Mutating a nanobody against a bacterial heme-binding protein

Target, the heme-binding protein: MLGNAKYITLEAAQMMAAAGEAEARKNNWNVAIAILDGGANLILFQKMDDTQLGSIDVAIGKARTAVNFKRPTKAIEELIAGGRAGFLALEGVTPLQGGLPVIVDGKAIGAVGVSGVLSAQDEQVAQAAINALG

Starting nanobody: QVQLVESGGGLVQAGGSLRLSCAASGFISGIVFAHWYRQAPGKEREWVAAIIIEDGRTHYADSVKGRFTISRDNAKNTVYLQMNSLKPEDTAVYYCNVLKMLRATRFREYWGQGTQVTVSA

Structure prediction before any mutation:
């Protein structure tokens, strides 16, 4: 028995990244934005000029974590802050706010990860990117 | 690479207060979480409080909510635990713990050697 799921096209990822970039520019923020598919594979990555280089891998890691755990990375961050150190034993976890899953029909079909400013601001950019999908 | 030194422990009567300090030194760039844990004799180490270094959000174990306050002074690379309304069951060695991000998906814990808190009836 085979299922159906929507997927993020390159065109959709470009619209998402443009919306995230617009939100960042409105606030004079420089960020890296990563958009991953439902298999946690990179569709699109962009880095605004003057974004710190450490944000590159962090943005990708936030998106991977969000799609792999089907939840905002803020929720993972709060588990670690609340003493759930067992999450650190999981390979490939970036437990820092700024990653959001793209949920359609109850399925995580991808994620957006943002890094470059404060974690809540990163998430604000990620949400703007997701909102571009309507 | 990161060294943590706790101080401020001691003997205090029930109802009293203590302030613990945890000073970080060495390669401290990239510390994202700080925690206090405690271990009473014959018991497992238990988590007490946490602070997210970037923005100051705090979390507490139920047993200490309303009595303990974690805070930070980023300029001094120091985390504090203000302990009020102390009870004999708060008697323990208190440990500072930090999580440092080495890479986006790689973190390392560092622990202090601990400071003794004894609360007499």

The site includes a helical stretch of the target from K74 to A89, a loop from G92 to L96, and residues D57, V58, L118 and S119. Numbering is sequential along each chain, with no antibody scheme. All structures are computed, and the effect of each mutation is inferred from prediction rather than measured. Every step mutates the reference, meaning the best nanobody so far, and is compared with it.

1. Q: What do F33→R and H35→F in CDR1 do? A: The pair is computed to be unfavorable. R33 forms a salt bridge with target E77 but gives up F33's packing on target I80, A81 and L96. F35 reaches target G83 and R84 but cannot make histidine's hydrogen bonds to the backbone of I80 and A81. The new contacts apparently do not repay these losses.

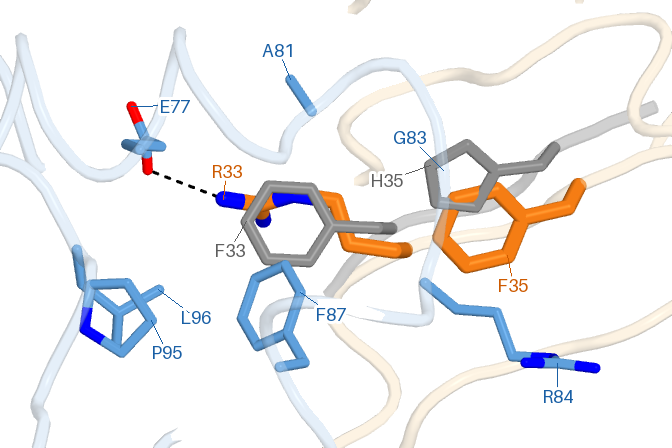
F33→R and H35→F near target E77, A81 and R84, with old side chains gray, new ones orange and target residues blue. Dashes in these pictures mark polar contacts in a single prediction; a bond that most other predictions lack is treated as absent in the text.

2. Q: How does H35→Y fare with A104→V and F107→Y in CDR3? A: It scores below the reference. Y35 keeps the hydrogen bond to target I80, and V104 adds packing on target T94. However, the more polar Y107 leaves target L88, while binder F33 and M101 lose target L96 and V58 respectively. Thinner nonpolar packing may be the cost.

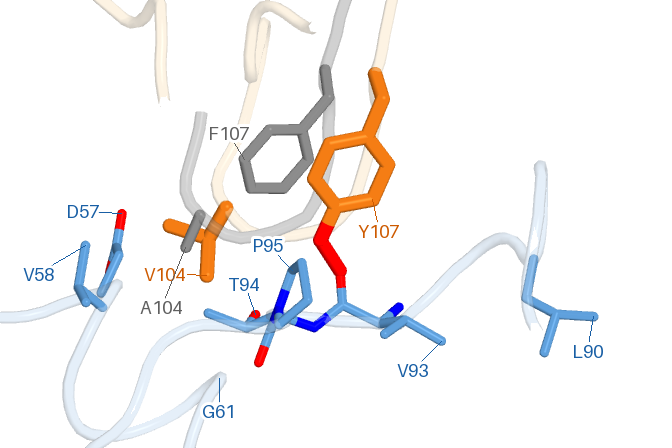
A104→V and F107→Y near target D57, V58, T94 and P95.

3. Q: What follows from F33→M with I52→T in CDR2? A: The design scores about level with the reference, which stays. M33 retains target I80 and A81 but not E77 or L96, and T52 only grazes E77. New contacts, from binder W47 to target A81 and binder F107 to target L96, may compensate.

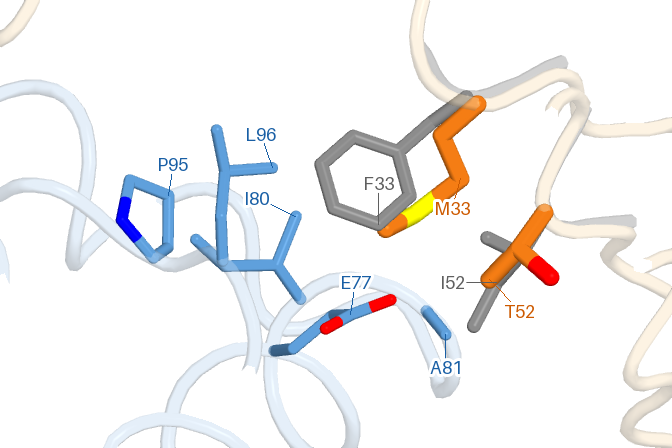
F33→M and I52→T beside target E77, I80 and A81.

4. Q: What about E54→G in CDR2 with L99→Y in CDR3? A: This is a poorer predicted binder. E54 lies against target L118 and hydrogen-bonds to S119, including its backbone; glycine has no side chain to do this. The bulkier Y99 meets target A85 instead of L88. Either loss could explain the result.

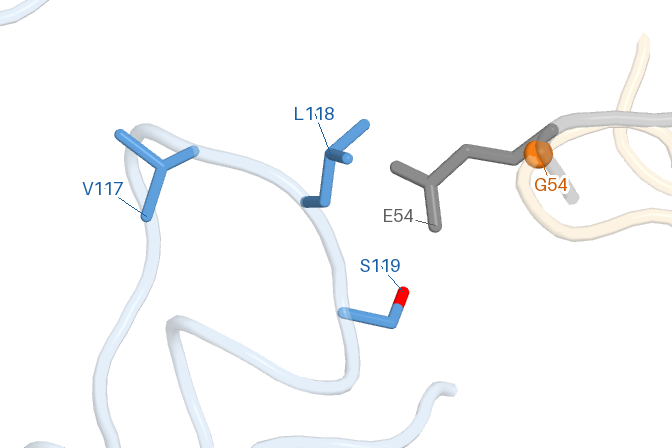
E54→G beside target L118 and S119.

5. Q: How do F33→G, L99→I and CDR3's T105→Y compare? A: They score far below the reference. No reliable pose emerges, so the new contacts are unknown. Glycine removes the ring that covers target E77, I80, A81 and L96, a plausible cause, though the other mutations may contribute.

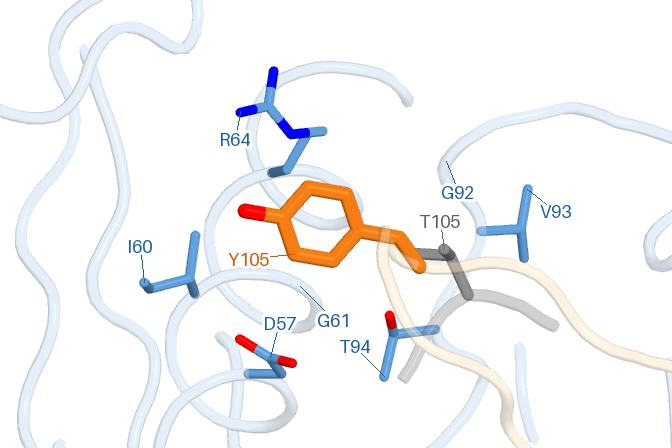
T105→Y with target D57, R64 and G92.

6. Q: What is the effect of V32→F in CDR1 and M101→L in CDR3? A: The combination is computed to be unfavorable. F32 touches target L96 just as valine does. Methionine at 101 rests on target V58 and L96, whereas the shorter, branched leucine hardly reaches either. Binder A104 also loses V58, suggesting a looser fit for CDR3.

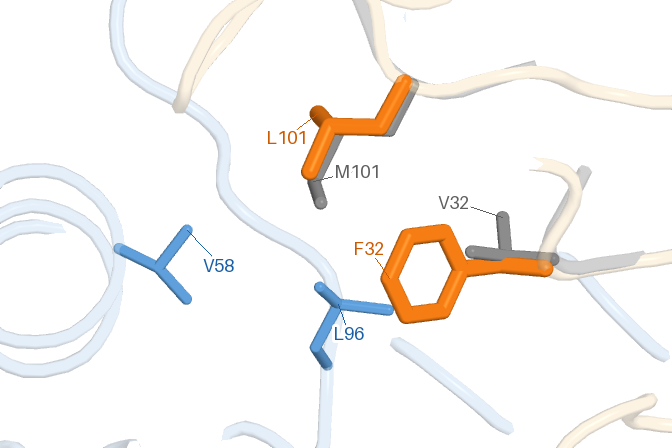
M101→L and V32→F near target V58 and L96.

7. Q: Where do V32→I, E54→K and T105→R leave the design? A: It is a much poorer predicted binder. Its placement is too uncertain for contacts to be read. Lysine reverses the charge of the residue that bonds to target S119, and arginine puts a long cation where threonine meets target G92. Either might be disruptive.

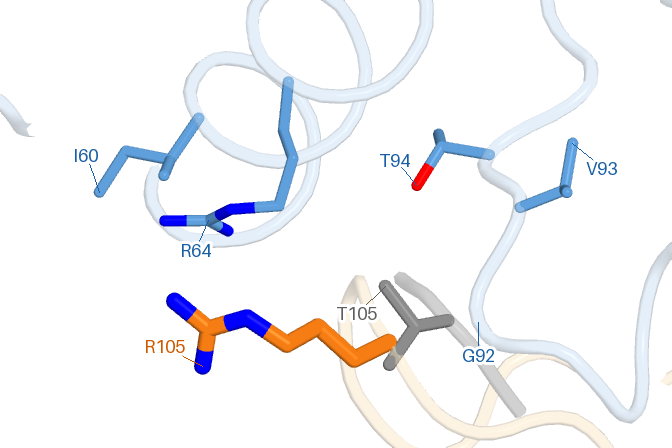
T105→R with target R64, G92 and V93.

8. Q: What happens with F33→W, T105→Y and F107→Y? A: The set is computed to be strongly unfavorable. W33 keeps phenylalanine's partners. Y105 spreads onto target D57, G61 and R64, while Y107 trades target L88 for a hydrogen bond to the V93 backbone. Across the interface, binder E54 loses target L118 and the S119 backbone. The tyrosines may shift the nanobody, so added contacts need not help.

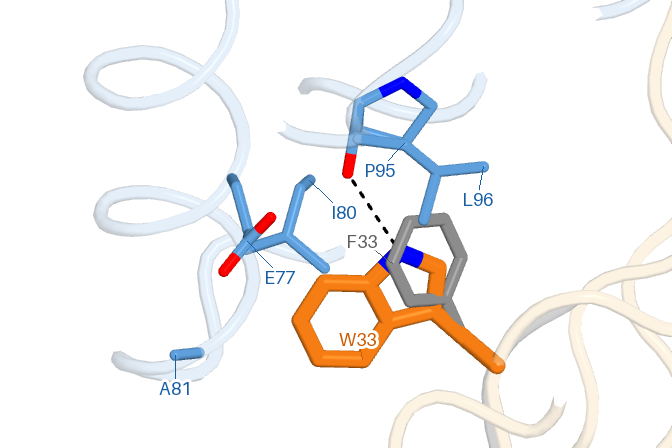
F33→W near target E77, I80 and L96, with the old binder laid onto the new pose.

9. Q: How does F33→W fare with V32→N and CDR2's D55→S? A: This design scores above the reference and replaces it, carrying all three mutations forward. W33 keeps the old packing, adds target P95 and hydrogen-bonds to the E77 backbone, which phenylalanine cannot do. N32 still touches target L96, and position 55 has no lasting contact either way. Binder H59 gains a hydrogen bond to target E78, while binder R57 loses its salt bridge to E77. Tryptophan is a likely contributor, although it is not tested alone.

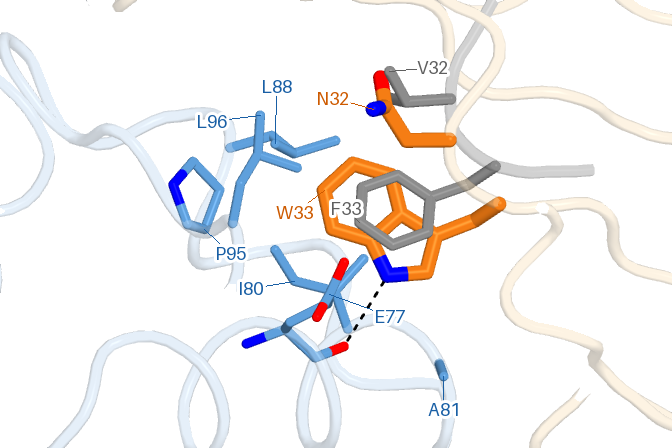
F33→W and V32→N near target E77, I80, P95 and L96.

10. Q: What do T105→I and R106→F in CDR3 do? A: The result scores far below the reference. I105 touches target G92 and V93 as threonine does, and position 106 stays clear of the target, so the contacts do not explain the drop. Losing a hydroxyl and a charge might alter the loop's shape.

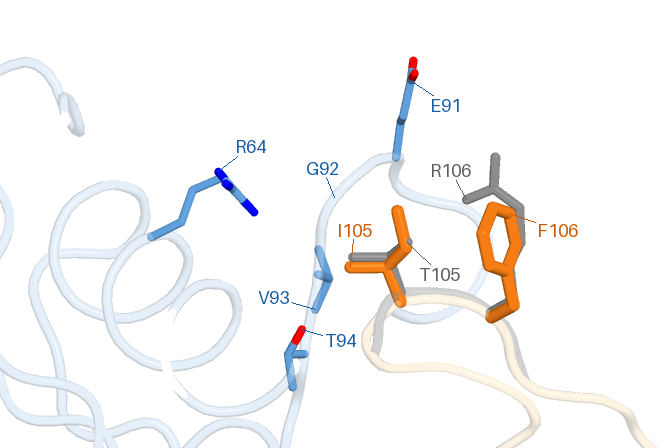
T105→I and R106→F near target G92 and V93.

11. Q: What comes of W33→T, M101→Q and A104→P? A: They are computed to be highly unfavorable, and no dependable pose results. Threonine removes the broad ring, and glutamine brings polarity to a position facing target V58 and L96. Proline lacks a backbone NH, which could break position 104's hydrogen bond to target T94. These effects cannot be separated.

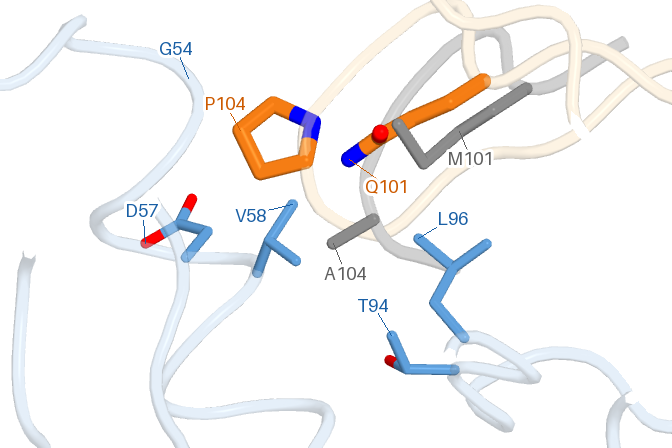
A104→P and M101→Q with target V58, T94 and L96.

12. Q: How does T58→P in CDR2 fare with L99→V? A: This is a better predicted binder, and both mutations join the reference. Valine keeps leucine's contact with target L88, and binder position 58 has no stable contact before or after. The contacts leave the gain unexplained; proline may stiffen the end of CDR2.

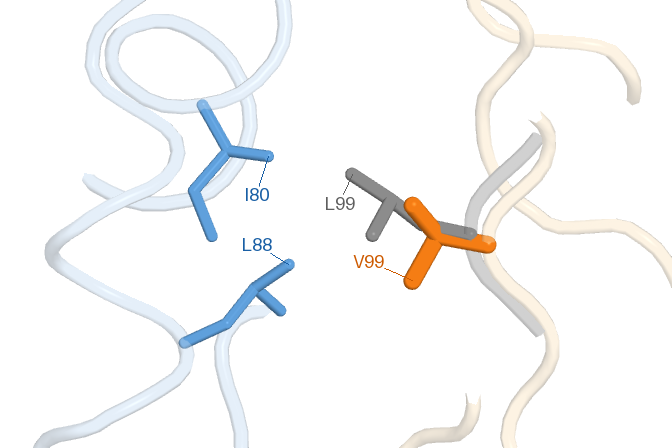
L99→V beside target I80 and L88.

13. Q: What about H35→L with R103→S in CDR3? A: The pair is computed to be favorable and passes into the reference. Histidine, by now packing on target I80 and A81, gives way to a leucine that only brushes I80. Position 103 makes no steady contact in either form. Binder M101 exchanges target V58 for P95, and binder W33 loses target L96. These shifts offer no clear reason for the gain.

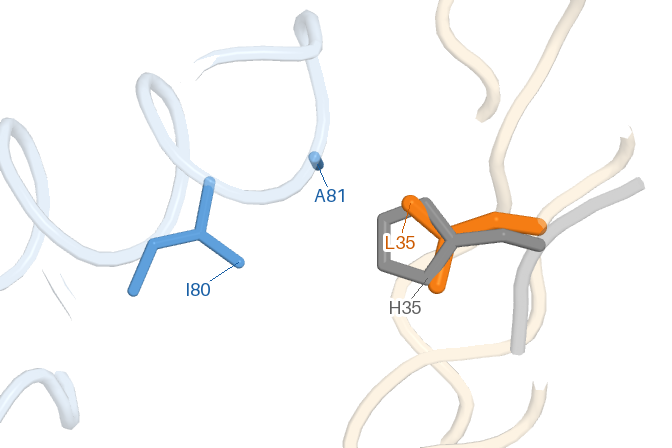
H35→L beside target I80 and A81.

14. Q: What is the effect of W33→F with T105→L? A: The design scores far below the reference. F33 keeps target E77, I80 and A81 but loses L88, P95 and the hydrogen bond to the E77 backbone. L105 still meets target G92. The smaller ring probably matters, yet every design replacing T105 has fared much worse, so leucine may share the cost.

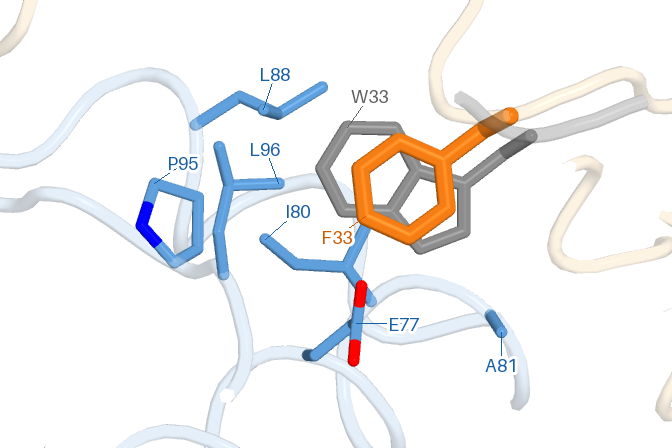
W33→F near target E77, L88 and P95.

15. Q: How do M101→I and A104→Y compare? A: They give a far poorer predicted binder. I101 preserves contact with target P95 and L96. Y104 leaves target D57 and V58 for G61, and its backbone bonds to V93 instead of T94. Binder T105 also loses target G92. The large ring seems to push CDR3 out of register.

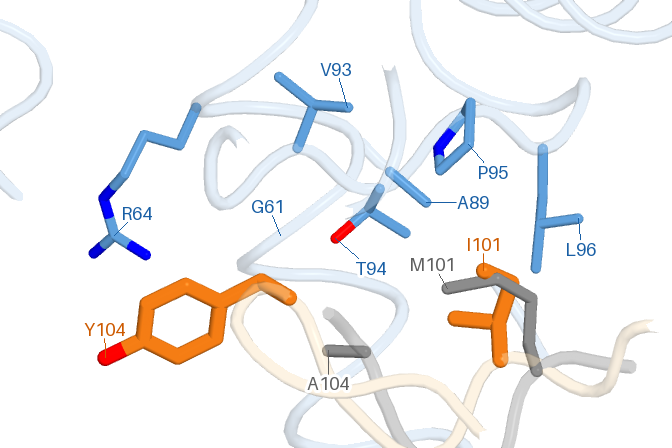
A104→Y and M101→I near target G61, V93, T94 and L96.

16. Q: What follows from L35→M, E54→Y and F107→V? A: They score below the reference, which stays. M35 packs more fully on target I80. Y54 hydrogen-bonds to target E77 and Q97 but gives up L118 and the hydrogen bonds to S119, and the small V107 scarcely reaches target L88. Those losses plausibly outweigh the gains.

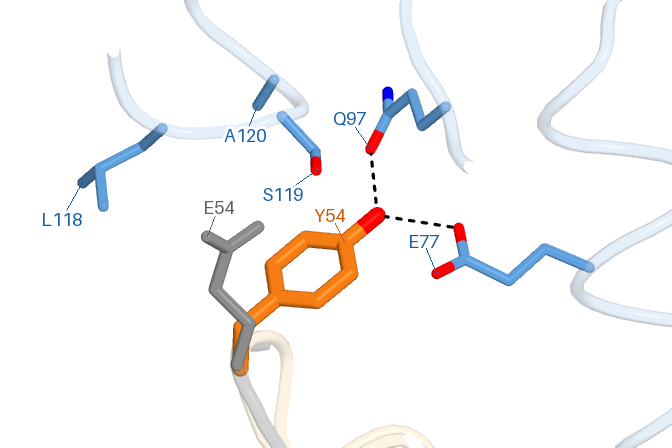
E54→Y near target E77, Q97, L118 and S119.

The best design comes from step 13 and carries V32→N, F33→W, H35→L, D55→S, T58→P, L99→V and R103→S. It scores far above the start, with a confidently predicted interface.

Its sequence: QVQLVESGGGLVQAGGSLRLSCAASGFISGINWALWYRQAPGKEREWVAAIIIESGRPHYADSVKGRFTISRDNAKNTVYLQMNSLKPEDTAVYYCNVVKMLSATRFREYWGQGTQVTVSA

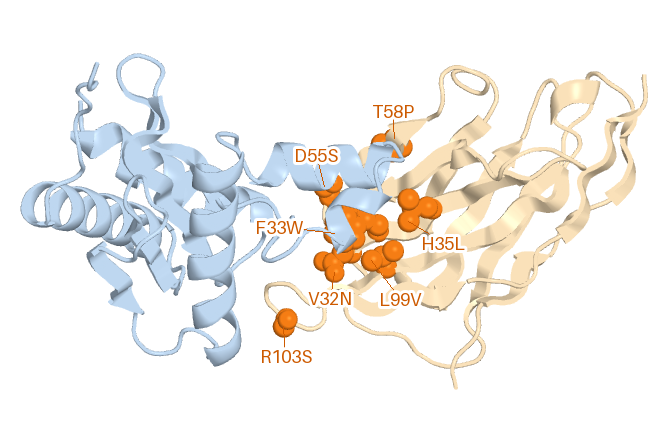
The whole final complex, with the target pale blue, the binder pale orange and side chains that differ from the start as orange spheres.

What does this target want? No mutation is tested alone, so each preference is an inference. The predictions favor tryptophan at binder position 33, spanning target I80, A81, L88 and P95 and bonding to the E77 backbone. Binder W47, A50, I52 and H59 gather around target A81, while binder R57 pairs with target E78. Glutamate is favored at binder position 54, where it hydrogen-bonds to target S119.

In CDR3, the predictions favor nonpolar V99 and F107 against target L88, and flexible M101 on target P95 and L96. They also favor small residues at 104 and 105: alanine beside target D57 and V58, its backbone bonded to T94, and threonine against target G92. They disfavor designs that add bulk at those two positions, put a small or charged residue at 33, add an aromatic ring larger than histidine at 35, or give up the hydrogen bonds to target S119.